# Designing a Minibinder Against a Thermoprotei Transcription Elongation Factor

## The target and its site

The target is a transcription elongation factor from Thermoprotei, and the sequence used here may be only one domain of it. Proteins of this class help RNA polymerase keep moving along DNA.

Target sequence: MGSSSIRGARLGRRKKRRKVVKVVRRLPKIFQCPACGMVALTVSMDEVETETGPSKVAYIICNNPSCCLRAELYGLPMIFEPVDAYSKFVDLYNAGEVGVRFECASEGEERREGE

The site combines three kinds of surface. The first is a greasy ledge, made by P77, I79 and F80 in a loop and V83 at the start of the neighboring helix. The second is acidic: E81 in the loop, then D84 and D91 on the helix. The third is a stretch running from R25 through K29 into the strand residues I30, F31 and Q32, where positive charge gives way to hydrophobic side chains. Around the edges lie the loop residues C36 to V39 and the segment from E51 to P54.

The binder is a 94-residue minibinder built from helices.

Starting design: GERERRRLYYRQYERYYNRFRENPERIKDVYIKGAFAQELAESPYYRRLSPEEIRRRREEYLRRPPPEVRREADRMLRRKIRLFERELERLRRQ

The predicted pose of the binder on its target:
């Protein structure tokens, strides 16, 4: 008589149903820096309230330690995302119409404003 | 003051929107370039490559982006078209 009673209990993965698939987080936030050419420019955005309604600010930082570009874009439409802010920043940068700074953190160098 | 800020806002938005309309594929290119940049920053594998190898991989990536990245870029473009059209209409009624 055959042994037909063998039944493997498969440890099936319980389907977790409440996986919230957020809007894909594949929207890029890192780009090529127009000043140094390195792929090291990050763009982050915040929302702010203004008298004309909500607005966005973009904070632009190059993480190349030989560059350290810093800039801010204010008054952006709420529909802007980092790719839009980057595109606009590059246009303004090439036109000389945006203030940029180059602010690298100096290791071990700190001057206190004395009393 | 506020009148100047509103005027600047409309001019900057209109300038960006007009450029966007002339070549909507440009923002997809920006997205794809950014997608590679993000992979480069997040992957230890890419850190081991020479600059020349990274440049070569970037060129190939831009020529033939991963299908998922291409789909994301297409979806982003369609969404931006809708949002820009809606915002432009809203601004014209002011």
């Amino acid at each position: 008589m055959g042994s037909s009673s063998i039944r493997g209990a498969r440890l099936g993965r319980r389907k977790k149903r409440r996986k919230v698939v957020k809007v894909v987080r594949r929207l890029p936030k890192i780009f090529q820096c127009p000043a140094c050419g390195m792929v090291a420019l990050t763009v982050s955005m915040d929302e702010v309230e203004t008298e004309t309604g909500p607005s966005k600010v973009a904070y632009i930082i190059c993480n190349n330690p030989s560059c350290c570009l810093r800039a801010e874009l204010y008054g952006l439409p709420m529909i802007f995302e980092p790719v839009d802010a980057y595109s606009k920043f590059v246009d303004l940068y090439n036109a000389g119409e945006v203030g940029v700074r180059f602010e690298c953190a100096s290791e071990g160098e700190e001057r206190r404003e004395g009393e | 003051g506020e009148r100047e800020r509103r005027r600047l806002y409309y001019r900057q938005y209109e300038r960006y929107y007009n450029r966007f309309r002339e070549n909507p594929e440009r923002i997809k290119d920006v997205y794809i370039k950014g997608a590679f940049a993000q992979e480069l920053a997040e992957s230890p594998y890419y850190r081991r490559l020479s600059p020349e190898e990274i440049r070569r991989r970037r060129e190939e990536y831009l020529r033939r982006p991963p299908p998922e990245v291409r789909r994301e870029a297409d979806r982003m473009l369609r969404r931006k078209i809708r949002l820009f059209e809606r915002e432009l209409e809203r601004l014209r009624r002011q």

In its modelled complex, helix 1 of the binder lies along the ledge: Y13 packs against P77 and I79, Y16 against F80 and D84, and R19 pairs with D91. Helix 2 sends V30 toward F31, V83 and Y86, and A37 toward I30. On helix 4, R79 and K80 form salt bridges to the acidic residues, while F84 covers I79.

Every structure and every outcome below was computed from models and interface scores; nothing was measured in the laboratory. Whether any of these designs really binds is unknown. Each trial changes the best design so far, called the running best, and is compared with it.

## Trial 1: F20Y

The first swap is on helix 1 of the binder, where F20 has no steady contact with the target in the starting design. Tyrosine keeps the aromatic ring and adds a hydroxyl group. What might that do beside an acidic helix?

Predicted binding is stronger, and F20Y becomes the running best. Y20 now hydrogen-bonds to the target's D84. A polar hydroxyl suits an acidic neighbor, which may be part of the reason. The whole pose also shifts, though: Q12 gains packing on P77, Y13 gains a hydrogen bond to the backbone of M78, and R19 loses its contact with D91. The new hydrogen bond can't be given all the credit.

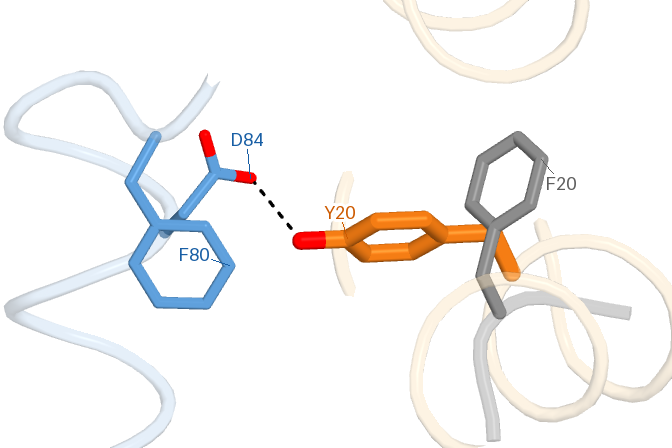
Close-up of F20Y with the old binder laid onto the new pose: old side chain gray, new one orange, and target residues F80 and D84 blue. Only one of the repeated predictions is pictured each time, with dashes for its possible hydrogen bonds; only those that persist from model to model count as bonds in the text.

## Trial 2: Y20Q

The same position is changed again. Y20 now hydrogen-bonds to D84, and glutamine could in principle do that too, but it has no ring.

Y20Q is a far poorer predicted binder, and the running best stays as it was. The model no longer settles on a dependable arrangement of the two proteins, so there are no new contacts worth reading. The likely reason is the loss of the aromatic ring, since glutamine is still polar.

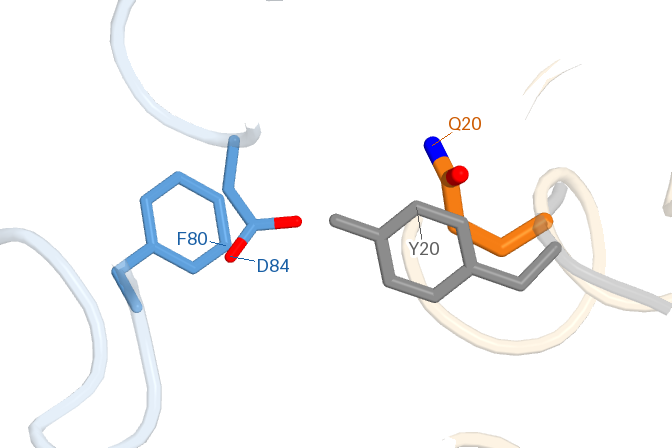
Close-up of Y20Q, with the variant laid onto the earlier design's pose and target residues F80 and D84 drawn.

## Trial 3: V30I

V30 sits on helix 2 of the binder and packs against V83, Y86 and S87 of the target helix. Isoleucine has the same character and is one carbon larger.

The swap makes almost no difference to predicted binding, and it is not carried forward. I30 keeps its packing on Y86 and S87 and exchanges V83 for F31. The pose shifts a little, with contacts gained and lost along helix 1. Both side chains are branched and hydrophobic, so the surface probably accepts either.

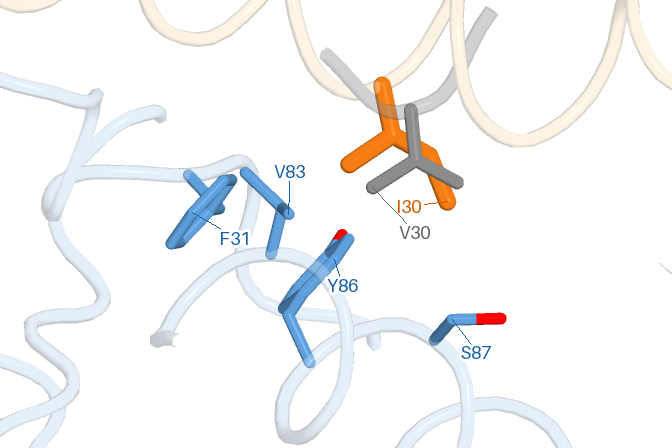
Close-up of V30I with target residues F31, V83, Y86 and S87 drawn.

## Trial 4: G34R

G34 is also on helix 2, one turn further along. Having no side chain, it only brushes against P28, I30 and F31 of the target. Arginine would put a long, positively charged side chain in that narrow space.

G34R is expected to hurt binding badly, and the running best is unchanged. The predicted complex loses its definition, so the arginine can't be assigned any contacts. The simplest inference is one of size: a glycine this close to the target leaves little room for a bulky replacement.

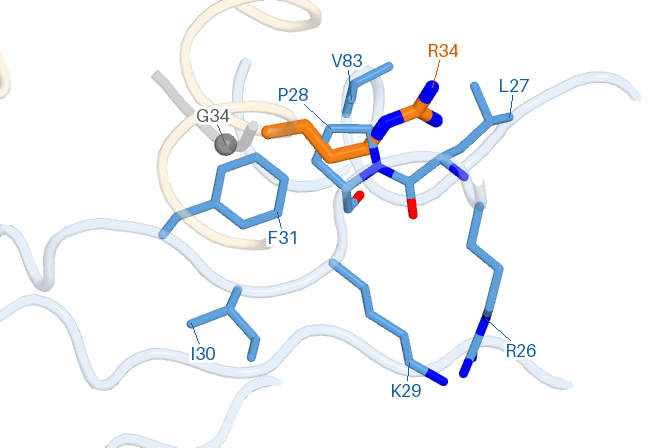
Close-up of G34R, with the variant laid onto the earlier design's pose and target residues R26, L27, P28, K29, I30, F31 and V83 drawn.

## Trial 5: R5M

R5 lies near the start of helix 1 and packs against T52 at the edge of the site. Methionine is also long and flexible, but carries no charge.

Predicted binding is about level with that of the running best, which stays in place. M5 packs on T52 just as the arginine did. Elsewhere the pose adjusts: Y9 picks up contacts with T52 and the backbone of P54, while Q12, I27 and V30 each lose one. Contact with T52 seems to need length more than charge.

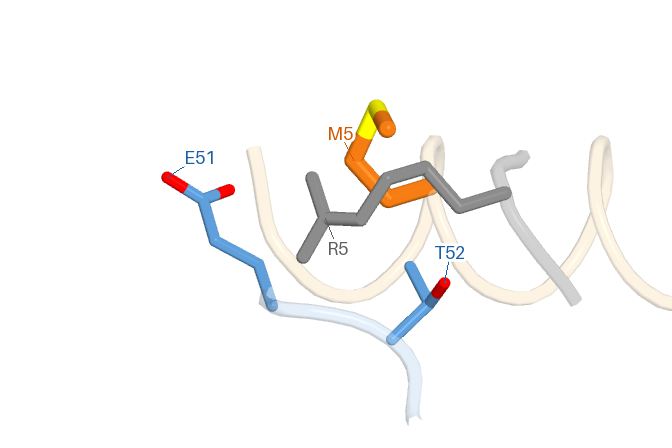
Close-up of R5M with target residues E51 and T52 drawn.

## Trial 6: K80P

K80 is on helix 4 of the binder, facing the acidic part of the site. It forms salt bridges with E81 and D84 and packs against D84. Proline has no charge to offer and is a poor fit in the middle of a helix.

K80P is predicted to bind far more weakly, so the lysine remains. Again no trustworthy complex is predicted, and there are no contacts to interpret. Two faults arrive together here, the lost positive charge and the likely damage to the helix, and this swap alone can't separate them.

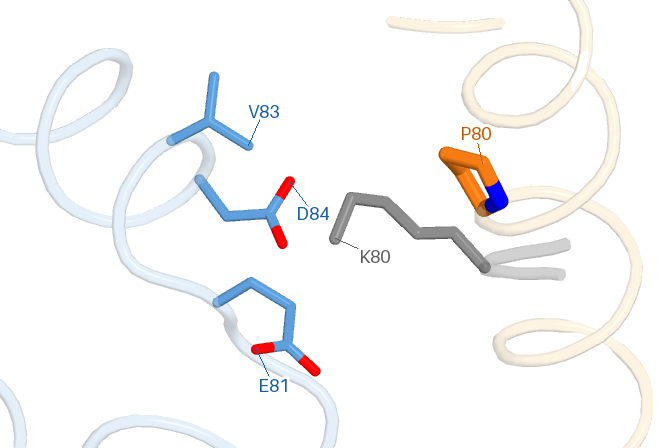
Close-up of K80P with target residues E81, V83 and D84 drawn.

## Trial 7: R19H

R19 is on helix 1. It reached D91 in the starting design, but in the running best it has no steady contact with the target. Histidine is smaller and usually carries less positive charge.

Predicted binding is much stronger, and F20Y/R19H becomes the running best. Yet H19 makes no steady contact either, so the local contacts don't explain the gain. The pose shifts: R5 now packs on E51, and Y9 on T52 and G53, while Q12, I27 and V30 lose contacts. The improvement may come from this resettling, but why histidine would bring it about is not clear.

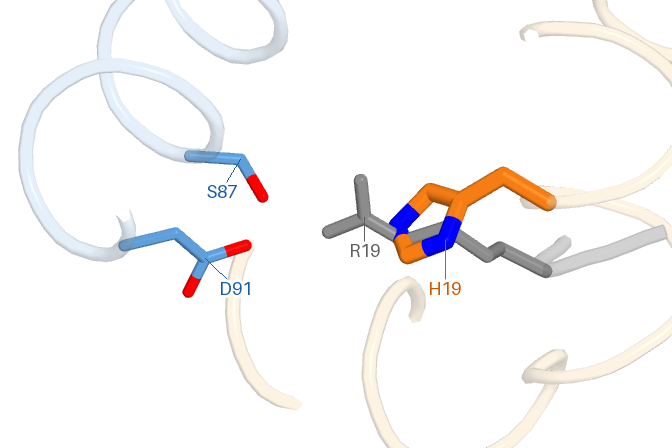
Close-up of R19H with target residues S87 and D91 drawn.

## Trial 8: Y9R

Y9, on helix 1, packs against T52, G53 and P54 and hydrogen-bonds to the backbone of P54. Arginine gives up the ring for a long, charged side chain that can still form hydrogen bonds.

The result is a near tie, and Y9 is kept. R9 makes no packing contacts here, but its side chain hydrogen-bonds to the backbone of both T52 and P54. The added polar contact probably offsets the lost packing.

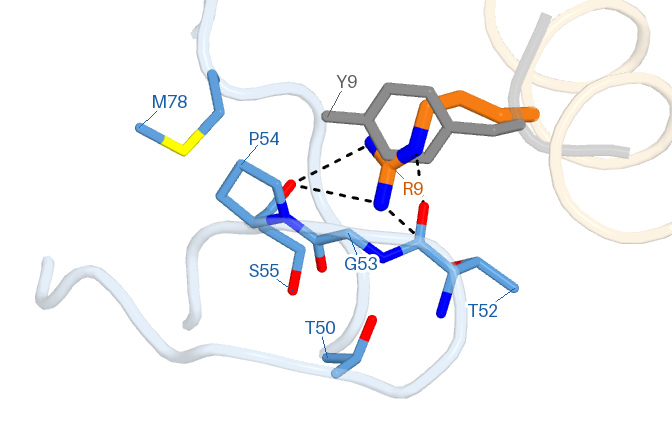
Close-up of Y9R with target residues T50, T52, G53, P54, S55 and M78 drawn.

## Trial 9: R48E

R48 sits in a loop of the binder and has no steady contact with the target. Glutamate reverses its charge.

Predicted binding hardly moves, and the swap is not adopted. E48 doesn't touch the target either, and the only change noted is that A37 now packs on V39. A residue this far from the surface would be expected to matter little.

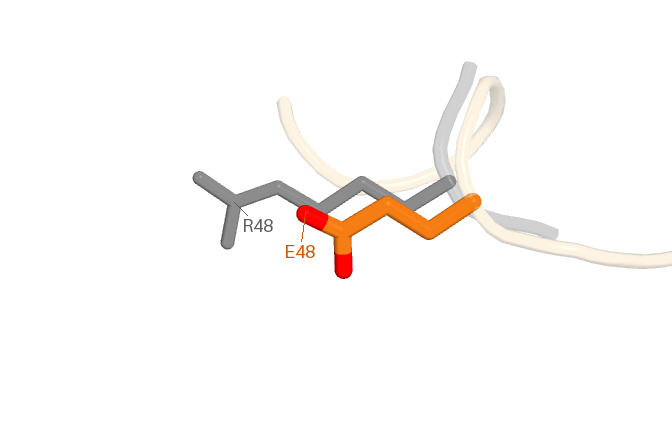
Close-up of R48E, where no target residue is close enough to be drawn.

## Trial 10: L49W

The next residue in the same loop, L49, just grazes M38 of the target. Tryptophan offers a much larger hydrophobic surface.

The extra bulk brings no clear change in predicted binding, and L49 stays. W49 grazes M38 as lightly as leucine did. Size seems to count for little when the side chain doesn't gain contact with it.

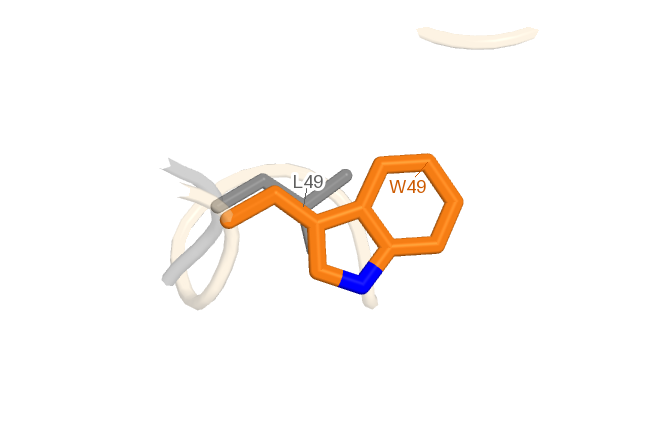
Close-up of L49W, where no target residue is close enough to be drawn.

## Trial 11: Y20H

Position 20 comes up again, now in the running best that carries H19. Here Y20 packs against F80 and D84 and also hydrogen-bonds to D84. Histidine is aromatic and polar, but its ring is smaller.

Y20H is a much poorer predicted binder, and the tyrosine stays. H20 retains only a slight touch on D84, and its packing on F80 is gone. Nearby, Y9 loses T52 and G53, while R5 exchanges packing on E51 for a salt bridge. The smaller, more polar ring probably covers the ledge less well.

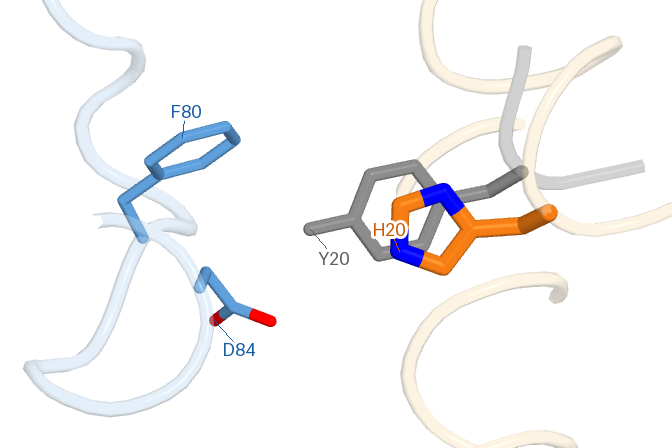
Close-up of Y20H with target residues F80 and D84 drawn.

## Trial 12: Y20F

This swap restores the starting residue at position 20 but keeps H19. Phenylalanine has the full ring of tyrosine without the hydroxyl, so it tests what the hydrogen bond to D84 is worth in this design.

Predicted binding is practically unchanged, and Y20 is kept. F20 still packs on F80 and D84. F84 gains packing on F80, while K80 loses its hydrogen bond to the backbone of I79. Set beside glutamine and histidine, this result suggests that the large aromatic ring matters more here than the hydroxyl.

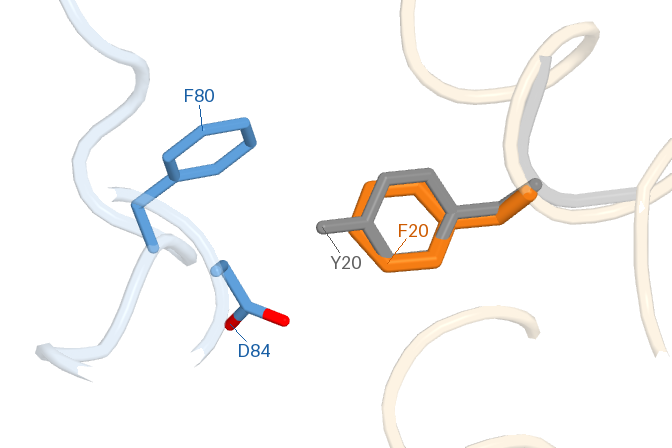
Close-up of Y20F with target residues F80 and D84 drawn.

## Trial 13: Y13I

Y13 is near the middle of helix 1. It packs on P77 and I79, and its side chain hydrogen-bonds to the backbone of M78. Isoleucine is hydrophobic, but has neither a ring nor a polar group.

The swap is expected to hurt severely, so Y13 remains. I13 still packs on P77 but loses both I79 and the hydrogen bond to M78. Y9 also loses its contacts with T52, G53 and P54. Isoleucine probably can't replace both the broad ring and the hydroxyl.

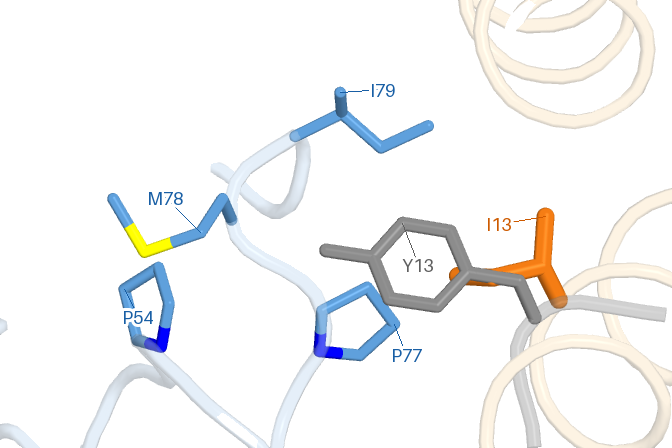
Close-up of Y13I with target residues P54, P77, M78 and I79 drawn.

## Trial 14: E42V

E42, late in helix 2, has no steady contact with the target. Valine removes its negative charge.

V42 gives a plainly weaker predicted binder, and the glutamate is retained. The new residue makes no steady contact, so nothing at the position itself accounts for the loss. Several contacts disappear elsewhere: Y20 with D84, A37 with F31, and P51 with G37. They accompany the drop, but don't show how the swap causes it.

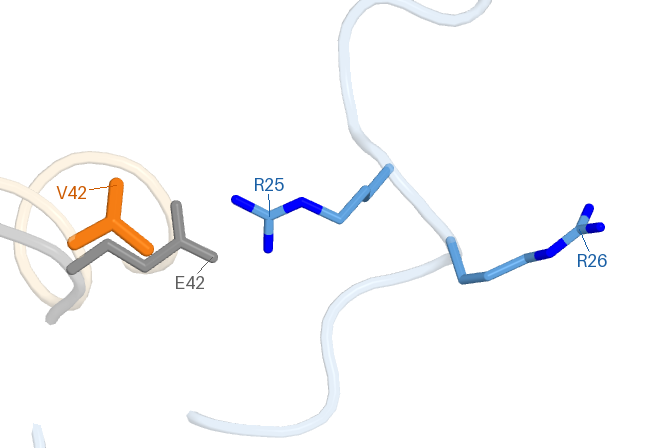
Close-up of E42V with target residues R25 and R26 drawn.

## Trial 15: E68K

E68 is on helix 4, on the side nearest the target's basic residues, but without steady contact. Lysine reverses its charge.

Predicted binding stays about where it was, and E68 is kept. K68 makes no steady contact either. Any effect of the charge is apparently too weak at this distance to show.

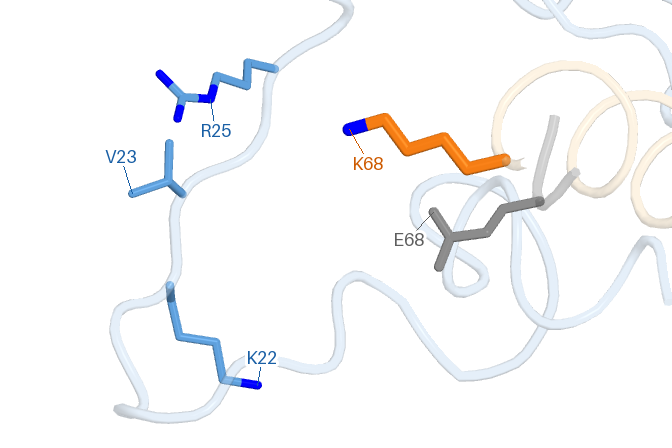
Close-up of E68K with target residues K22, V23 and R25 drawn.

## Trial 16: M76L

M76, further along helix 4, packs against L27 of the target. Leucine is also hydrophobic and similar in size.

The two versions are predicted to bind about equally well, and M76 stays. L76 packs on L27 as before, which fits a simple exchange of one greasy side chain for another.

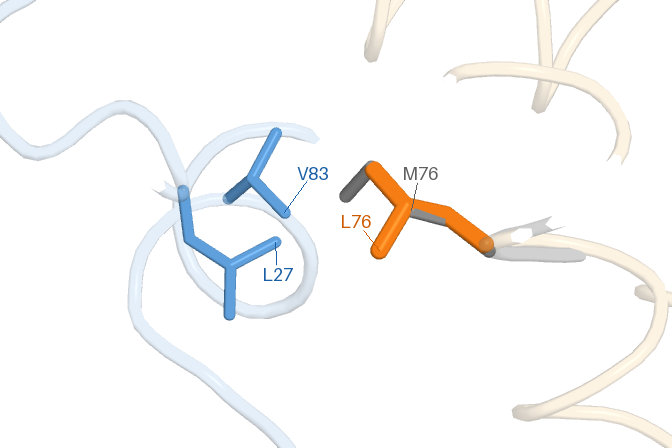
Close-up of M76L with target residues L27 and V83 drawn.

## Trial 17: K80Q

K80 is tried again, this time with a residue that suits a helix. In the running best the lysine forms salt bridges with E81 and D84, packs on I79 and D84, and hydrogen-bonds to the backbone of I79. Glutamine is polar but uncharged.

There is little to choose between them in predicted binding, and the lysine is kept. Q80 keeps the hydrogen bond to the backbone of I79 and adds one to D84, though the salt bridges are gone and Y13 loses its packing on I79. Hydrogen bonding may make up for the missing charge. That points to the shape of proline, rather than the lost charge alone, as the larger fault in K80P.

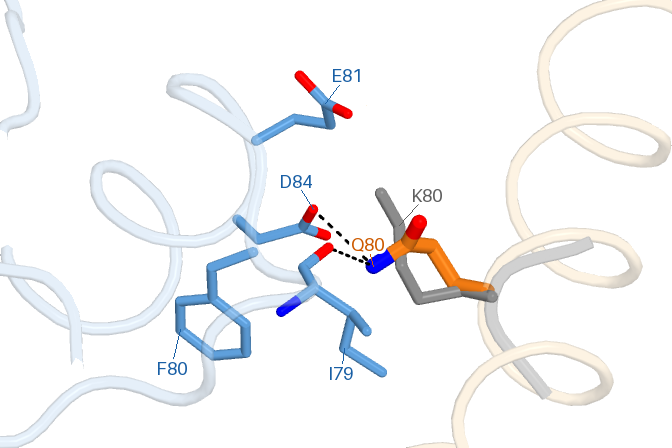
Close-up of K80Q with target residues I79, F80, E81 and D84 drawn.

## Trial 18: I54F

I54, on helix 3, packs against M38 of the target. Phenylalanine is larger and aromatic, but still hydrophobic.

The outcome is about even, and I54 stays. F54 packs on V39 instead of M38, and A37 also gains V39. In return, P51 loses G37 and M38, and K80 loses its hydrogen bond to the backbone of I79. One hydrophobic contact seems to have been traded for another.

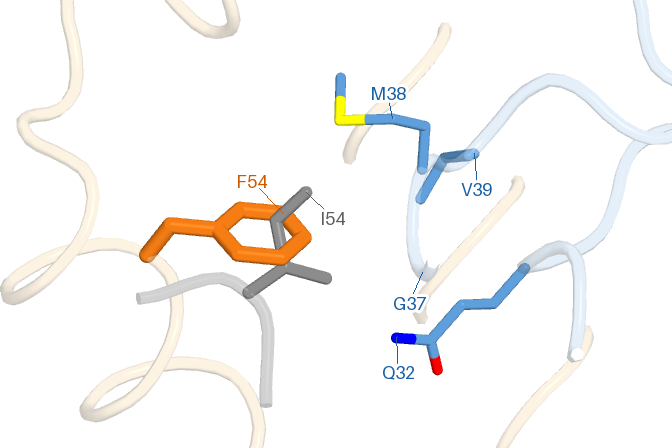
Close-up of I54F with target residues Q32, G37, M38 and V39 drawn.

## The best design

The best design overall is F20Y/R19H, which is predicted to bind far more tightly than the starting design.

Final design: GERERRRLYYRQYERYYNHYRENPERIKDVYIKGAFAQELAESPYYRRLSPEEIRRRREEYLRRPPPEVRREADRMLRRKIRLFERELERLRRQ

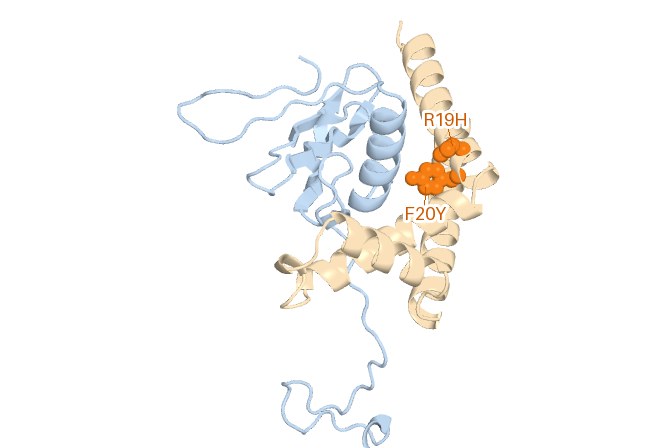
The whole final complex, with the target in pale blue, the binder in pale orange, and the side chains that differ from the start shown as orange spheres.

## What this target wants from a binder

The predictions favor a first helix that lays aromatic side chains along the ledge. Position 13 calls for a tyrosine, which covers P77 and I79 and reaches the backbone of M78; isoleucine falls well short. Position 20 needs a large aromatic ring against F80 and D84. Tyrosine and phenylalanine do about equally well there in the best design, while glutamine and histidine do badly. The hydroxyl came with a gain in the starting design, but the pose moved at the same time, so its own value remains uncertain.

Facing the acidic residues E81 and D84, position 80 favors a polar side chain that suits a helix. Lysine and glutamine both serve; proline should be avoided. Toward V83, Y86 and S87, position 30 accepts valine or isoleucine. Positions 76 and 54 likewise tolerate a change from one hydrophobic residue to another, against L27 and against M38 or V39.

At the edge near T52 and P54, the choice is freer: arginine or methionine at position 5, tyrosine or arginine at position 9. Position 34, close to P28, I30 and F31, is best left as glycine, since a long, charged arginine there is predicted to be very harmful.

Two lessons carry more doubt. Histidine at position 19 and glutamate at position 42 are both favored, yet neither touches the target steadily, so they are better treated as observations about this design than as general rules. Swaps at positions 48, 49 and 68, which make little or no contact, changed almost nothing. For this target, the predictions give more reason to protect the aromatic contacts on the ledge than to add bulk or charge at the margins.